# Antibody substitutions against a BON domain-containing protein

The target is a BON domain-containing protein from Enterobacteriaceae.

Target sequence: HADRHDSNEPVTDTWITTKVKADLLASSNVPGTEIKVETVNGVVSLSGTVASQAEKDKAVTTAKGIKGVTRVDAAALKVSAAAKR

Starting antibody Fv, numbered sequentially along each chain: VH: QVQLQESGPGLVKPSETLSLTCTVSGGSISSSSYDWGWIRQPPGKGLEWIGSIQSSGITDYNPSLKSRVTISVDTSKNQFSLKMNSMTAADTAVYYCARLSLPPRKSPSGGTGLYFDYWGQGTLVTVSS VL: QSALTQPPSVSGAPGQRVAISCTGSSAIDFRGYTPHWYQQLPRTAPKLLIYGNSNRPSGVPDRFSGSQSGTSASLVITGLQPEDEADYFCQSRDDDNNAAVFGTGTKVTVL

Here is the predicted structure of the unmutated complex.
Amino acid sequence: HADRHDSNEPVTDTWITTKVKADLLASSNVPGTEIKVETVNGVVSLSGTVASQAEKDKAVTTAKGIKGVTRVDAAALKVSAAAKR
Amino acid sequence: QVQLQESGPGLVKPSETLSLTCTVSGGSISSSSYDWGWIRQPPGKGLEWIGSIQSSGITDYNPSLKSRVTISVDTSKNQFSLKMNSMTAADTAVYYCARLSLPPRKSPSGGTGLYFDYWGQGTLVTVSS
Amino acid sequence: QSALTQPPSVSGAPGQRVAISCTGSSAIDFRGYTPHWYQQLPRTAPKLLIYGNSNRPSGVPDRFSGSQSGTSASLVITGLQPEDEADYFCQSRDDDNNAAVFGTGTKVTVL
Repeated sequence: HADRHDSNEPVTDTWITTKVKADLLASSNVPGTEIKVETVNGVVSLSGTVASQAEKDKAVTTAKGIKGVTRVDAAALKVSAAAKR
Repeated sequence: QVQLQESGPGLVKPSETLSLTCTVSGGSISSSSYDWGWIRQPPGKGLEWIGSIQSSGITDYNPSLKSRVTISVDTSKNQFSLKMNSMTAADTAVYYCARLSLPPRKSPSGGTGLYFDYWGQGTLVTVSS
Repeated sequence: QSALTQPPSVSGAPGQRVAISCTGSSAIDFRGYTPHWYQQLPRTAPKLLIYGNSNRPSGVPDRFSGSQSGTSASLVITGLQPEDEADYFCQSRDDDNNAAVFGTGTKVTVL
């Protein structure tokens, strides 16, 4: 398990963004440097381009696993085979 | 005014698959502000969340039901659907569809989870041979 | 696995005050996710009554109010009326499972 906040303290949107981005960068199955992460009121928005639906699904699952995330919006995270290039 | 209406068979045989559809009217299922959910209630008992879906296809499922539940969305028909495999008598319930809304966070000491602001009328599904 | 416990029933005479508790386990912390409340009149779908602990949607009388402290939340009905006879459910979030969790439900009887 990664480092966690105390369960009795609320997490901030800034903390959520940082943790999501760190976990995406640590994942070998996701192009973390190509994914922009923003958090507003516990809603994480992912944007950018990934090479496959599997990469998109992994990014979404990673973000959902972070404390304080109530919803992941990935409508702006596009799947394009060209992203491998 | 947003309205939701469940449709599907009222009788399902044991081991078969339940298939229900929720039609949304008076609003767009494609709105990024809302998710769409399924809840069930066995007769005389409490409410159990089944799962939810965003118009983009992102889903969340009740862990106890996840292995046999699929929720899907058809934005062109303004509908979302529930499939539940391997039905048993214990799955007899009224099934509701509902819209989920996230209110603005107003408290630094607490967040607010999604809540169900509009519900369909419900449809009774009986599992019997 | 419901982690939100409510009394099975409460009762009061017209005009009285009744309170419905909703108690979570240590795994559900209302400071992280504030409760919502639903009213279910006999043979009808649930209806949103209170969201975000204490906010009333349009059309819900001000005799309904909500509050919370720690792992406990309360719905209070003042000036109890015959039409308040219904089942009431709290709902919160299990962050570990990204799950909505309903309380066990409370039947309010108006005497």

All structures here are computed, and so is every judgment of whether a substitution strengthens binding, weakens it or leaves it alone.

## Mutant 1: heavy-chain S32→G and Q54→R

Heavy-chain S32, in CDR-H1, hydrogen-bonds through its backbone to target R71. Heavy-chain Q54, in CDR-H2, packs against R71 and hydrogen-bonds to it and to the target V72 backbone. Together, S32→G and Q54→R are predicted to diminish binding greatly, and no reliable complex emerges. Arginine may repel R71 and glycine may loosen the loop, but their effects cannot be separated.

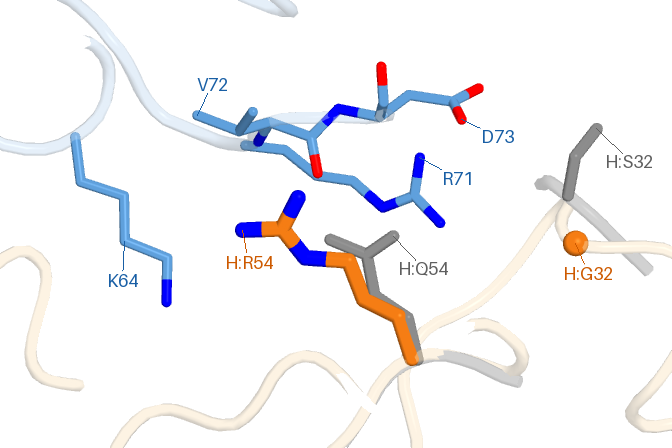
Heavy-chain S32→G and Q54→R, overlaid on the parent pose near target K64 and R71–D73, with old side chains gray, new ones orange and target residues blue. The close-ups each come from a single predicted structure, whose polar contacts are dashed; the text follows the consensus of the predictions, so the two can differ.

## Mutant 2: heavy-chain Q54→D

Q54→D alone replaces the amide that contacts target R71 and V72. The predicted effect is strongly negative, leaving the binding mode uncertain. Although its charge complements arginine, aspartate is shorter and cannot donate a hydrogen bond, which may matter more.

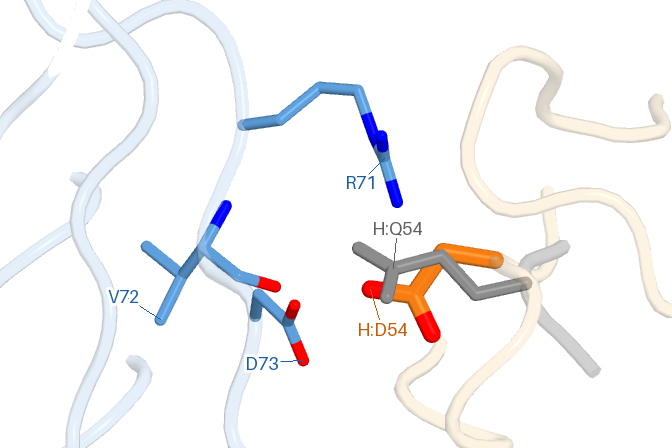
Heavy-chain Q54→D beside target R71, V72 and D73.

## Mutant 3: heavy-chain Q54→Y

Q54→Y puts an aromatic ring where glutamine meets target R71 and V72. This is expected to hurt badly, and the complex cannot be placed with confidence. Tyrosine probably cannot reproduce the amide's hydrogen-bond geometry.

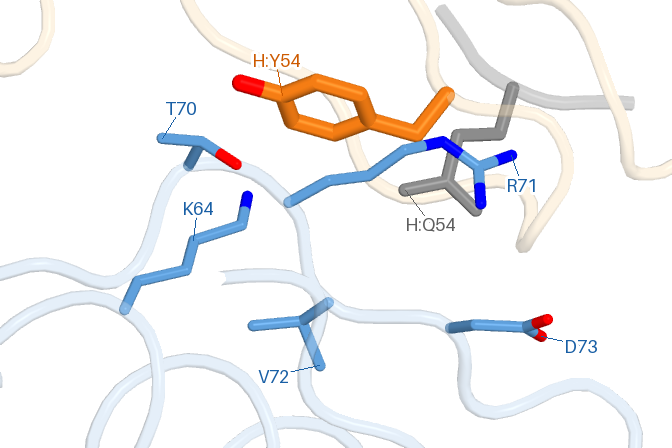
Heavy-chain Q54→Y, overlaid on the parent pose near target K64 and T70–D73.

## Mutant 4: heavy-chain Q54→T

Q54→T offers a small, polar side chain in place of the glutamine bonded to target R71 and V72. Predicted binding falls sharply, with no dependable structure. Threonine's hydroxyl may be too close to its own backbone to reach these partners.

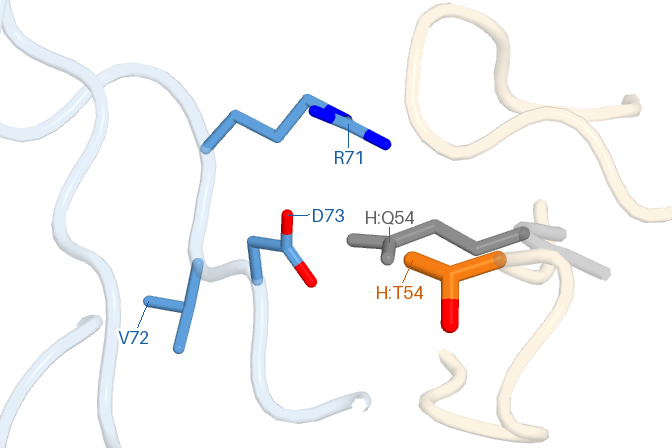
Heavy-chain Q54→T beside target R71, V72 and D73.

## Mutant 5: heavy-chain Q54→A and L102→I

Q54→A removes the amide facing target R71 and V72, while L102→I reshapes a CDR-H3 residue that packs against target V43. The pair is predicted to diminish binding severely and yields no trustworthy complex. The earlier mutants make the lost glutamine a likely cause, though isoleucine may contribute.

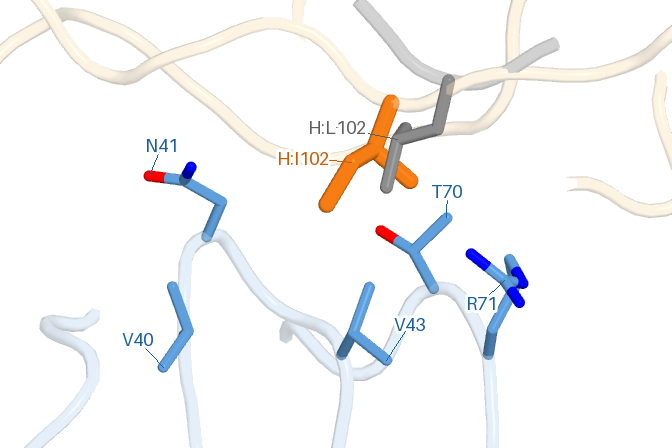
Heavy-chain L102→I near target V40, N41, V43, T70 and R71.

## Mutant 6: light-chain D95→S

Light-chain D95, in CDR-L3, hydrogen-bonds to the backbone of target G68. With D95→S, predicted binding is essentially unchanged, and the parent sequence is kept. Serine makes no lasting contact, while heavy-chain L102 gains packing against target R71. The aspartate's bond appears dispensable.

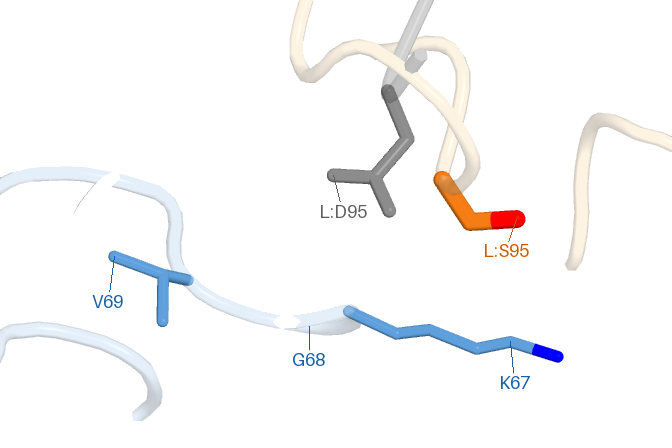
Light-chain D95→S beside target K67, G68 and V69.

## Mutant 7: heavy-chain D35→H and light-chain Y33→H

Heavy-chain D35, in CDR-H1, packs against target R71 and forms a salt bridge with it. Light-chain Y33, in CDR-L1, rests against target T70. Replacing both with histidine has a strongly negative predicted effect, and no credible pose results. Losing the charge pair is a plausible cause, but the smaller light-chain ring could also matter.

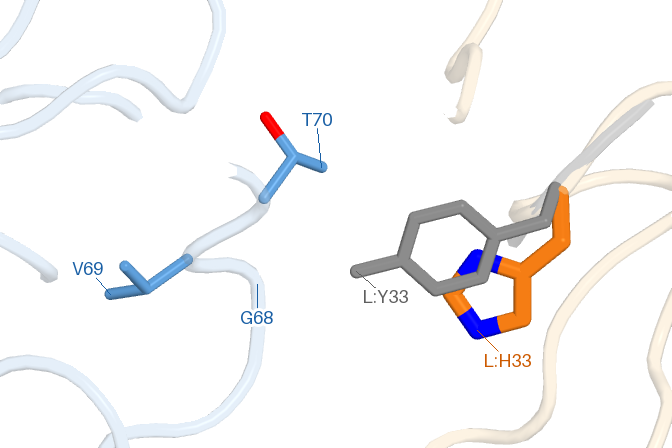
Light-chain Y33→H, overlaid on the parent pose near target G68, V69 and T70.

## Mutant 8: light-chain R31→K

Light-chain R31, in CDR-L1, hydrogen-bonds to the backbone of target N8. R31→K is predicted to be roughly neutral and is not carried forward. Lysine keeps the charge but makes no persistent contact, suggesting that this bond contributes little.

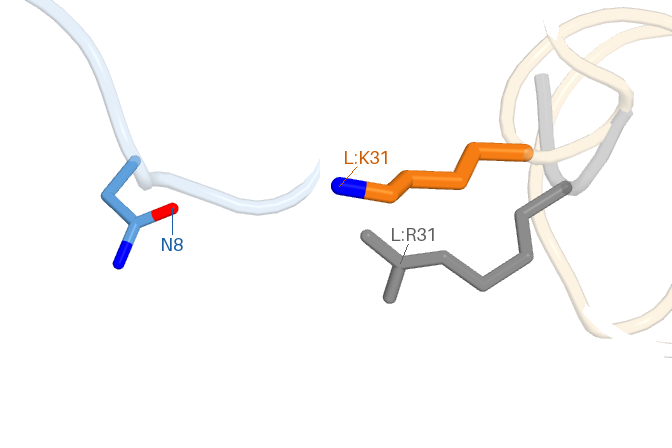
Light-chain R31→K beside target N8.

## Mutant 9: heavy-chain Q54→D and light-chain N98→Q

Q54→D, at the contact with target R71 and V72, now accompanies N98→Q, which lengthens a CDR-L3 residue bonded to the target K64 backbone. The combination is expected to hurt greatly, and its placement is unresolved. Q54→D does as much alone, so little can be learned about N98→Q.

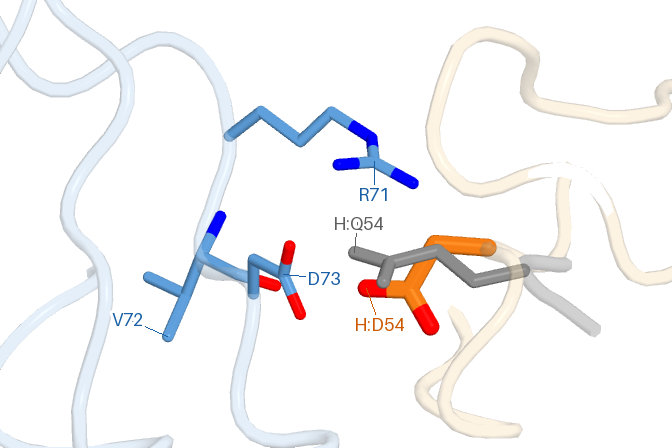
Heavy-chain Q54→D, overlaid on the parent pose near target R71, V72 and D73.

## Mutant 10: heavy-chain R105→K

Heavy-chain R105, in CDR-H3, only grazes target N41. R105→K leaves predicted binding about level, so the parent sequence stands. Lysine also just brushes N41, and so slight a contact probably cannot distinguish the two basic side chains.

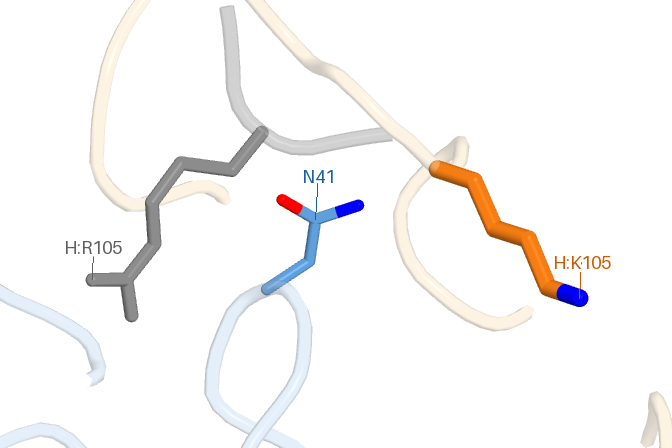
Heavy-chain R105→K beside target N41, with the parent overlaid on the mutant's pose.

## Mutant 11: heavy-chain T112→N and light-chain N98→Q

T112→N changes a CDR-H3 residue in faint contact with target T70, and N98→Q changes the asparagine bonded to the target K64 backbone. The pair is predicted to boost binding and becomes the parent sequence.

Heavy-chain N112 makes a backbone hydrogen bond with T70, and heavy-chain L114 now packs there. Light-chain Q98 has no stable contact, light-chain Y33 and R93 stop packing against T70, and light-chain D95 loses its bond to G68. The heavy chain seems to take over at T70, though neither substitution can be credited alone.

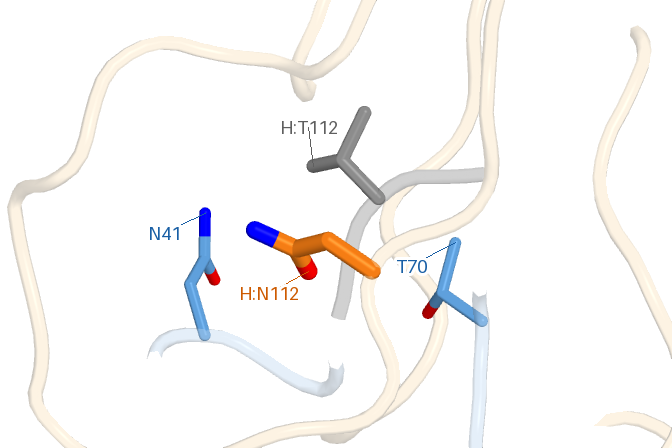
Heavy-chain T112→N beside target N41 and T70.

## Mutant 12: heavy-chain Q54→Y

In the new parent sequence, Q54 still packs against target R71 and bonds to R71 and V72. Q54→Y is predicted to diminish binding steeply, again without a reliable complex. The new arrangement around T70 apparently cannot compensate for the missing amide.

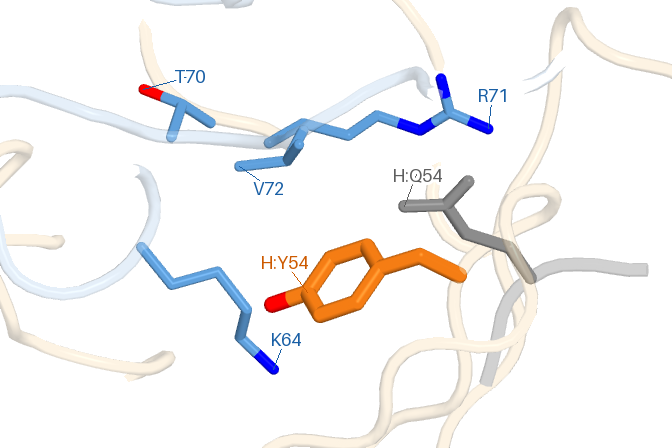
Heavy-chain Q54→Y, overlaid on the parent pose near target K64 and T70–V72.

## Mutant 13: heavy-chain D35→W

D35→W exchanges the salt-bridge partner of target R71 for a large, neutral ring. The predicted effect is strongly negative, and no convincing pose is found. As with histidine, the negative charge is lost, and the added bulk may also crowd R71.

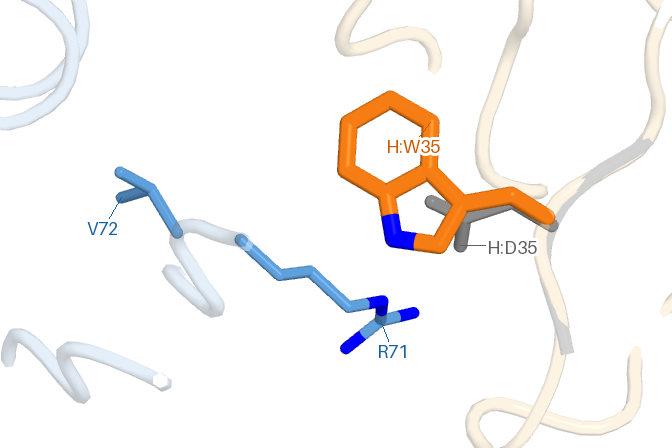
Heavy-chain D35→W, overlaid on the parent pose near target R71 and V72.

## Mutant 14: heavy-chain T59→I

Heavy-chain T59, in CDR-H2, hydrogen-bonds through its backbone to target K64. T59→I is expected to hurt binding and is set aside. That bond survives, but heavy-chain D35 no longer packs against target R71. Isoleucine may shift the fit, although the contacts do not show how.

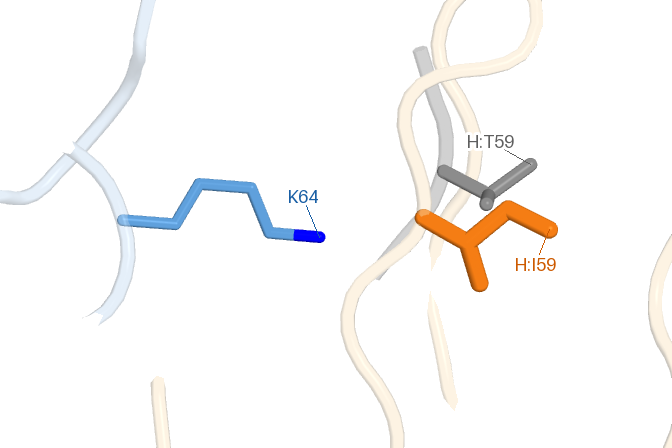
Heavy-chain T59→I beside target K64.

## Mutant 15: light-chain G32→Q

Light-chain G32, in CDR-L1, makes only glancing contact with target P10. G32→Q is predicted to boost binding greatly and joins the parent sequence.

Glutamine packs against target P10, K67 and G68 and hydrogen-bonds to the V11 backbone. Heavy-chain S109 also gains packing against P10, while heavy-chain L102 leaves V43. The long, polar side chain probably fills a gap between two target loops that glycine leaves empty.

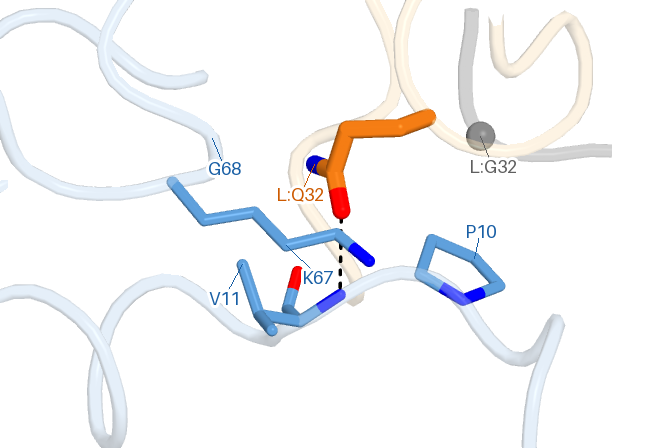
Light-chain G32→Q among target P10, V11, K67 and G68.

## Mutant 16: heavy-chain Q54→Y and light-chain T34→P

Q54→Y again replaces the partner of target R71 and V72, now alongside T34→P at a CDR-L1 position with no consistent target contact. The predicted effect is negative, and the parent sequence is retained.

This time a complex is modelled. Heavy-chain Y54 packs against R71 without glutamine's hydrogen bonds, a likely cost, and light-chain P34 remains out of contact. In the heavy chain, S56 gains packing against target D73 and N112 bonds to the G68 backbone, but S109 leaves P10. Light-chain Q32 may help preserve the pose, though proline's role is not isolated.

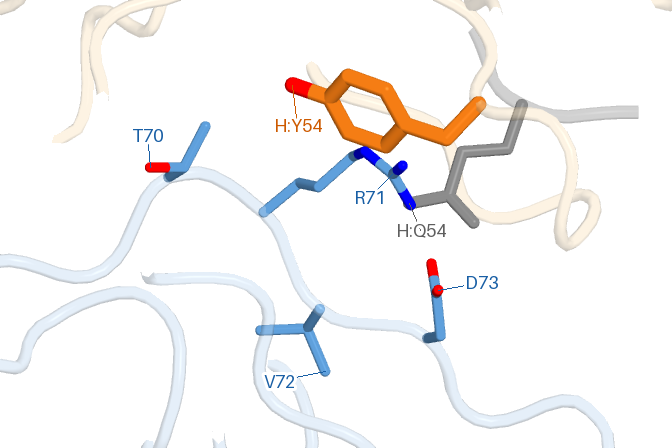
Heavy-chain Q54→Y beside target T70, R71, V72 and D73.

## Mutant 17: heavy-chain L114→F

In the current parent sequence, heavy-chain L114 of CDR-H3 only brushes target T70. L114→F makes little predicted difference and is not adopted. Phenylalanine packs against T70 and R71, so the ring seems to fit without adding a benefit.

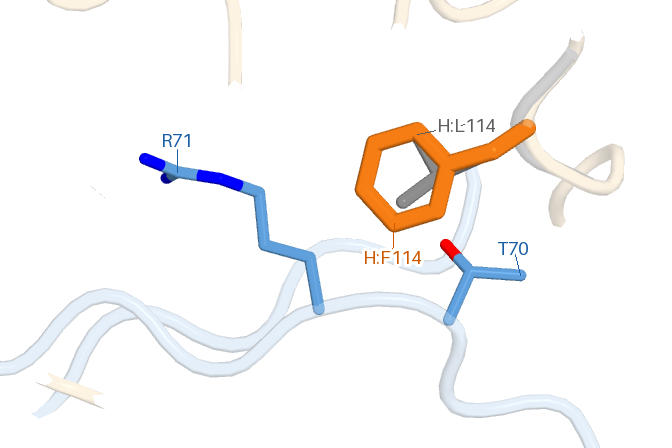
Heavy-chain L114→F beside target T70 and R71.

## The resulting design

The best design is mutant 15, carrying heavy-chain T112→N and light-chain G32→Q and N98→Q. It is predicted to bind far better than the starting antibody, with a confidently modelled interface.

Final sequence: VH: QVQLQESGPGLVKPSETLSLTCTVSGGSISSSSYDWGWIRQPPGKGLEWIGSIQSSGITDYNPSLKSRVTISVDTSKNQFSLKMNSMTAADTAVYYCARLSLPPRKSPSGGNGLYFDYWGQGTLVTVSS VL: QSALTQPPSVSGAPGQRVAISCTGSSAIDFRQYTPHWYQQLPRTAPKLLIYGNSNRPSGVPDRFSGSQSGTSASLVITGLQPEDEADYFCQSRDDDNQAAVFGTGTKVTVL

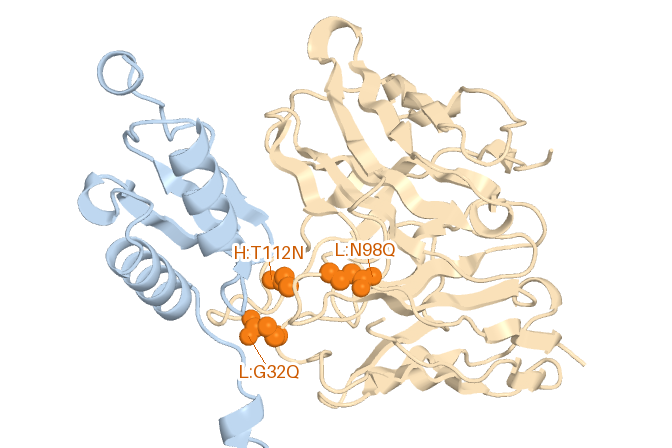
The final complex, with the target pale blue, the antibody pale orange and the substituted side chains as orange spheres.

## What this target wants from a binder

The predictions favor a precise polar fit to the target strand at R71 and V72: an acidic side chain at heavy-chain 35 and glutamine at heavy-chain 54. They also favor a long, polar residue, here glutamine, at light-chain 32, between the target's P10–V11 and K67–G68 loops.

Around these positions, the final model pairs heavy-chain D60 with target K64, heavy-chain R105 with D13, and light-chain D29 with K67. Heavy-chain N112, retained together with light-chain Q98, now hydrogen-bonds to target N41. The individual worth of these contacts is untested.

The predictions argue against shorter, charged or aromatic replacements for heavy-chain Q54, rings in place of heavy-chain D35, and isoleucine at heavy-chain 59. Extra contact alone, as with heavy-chain F114, need not improve predicted binding.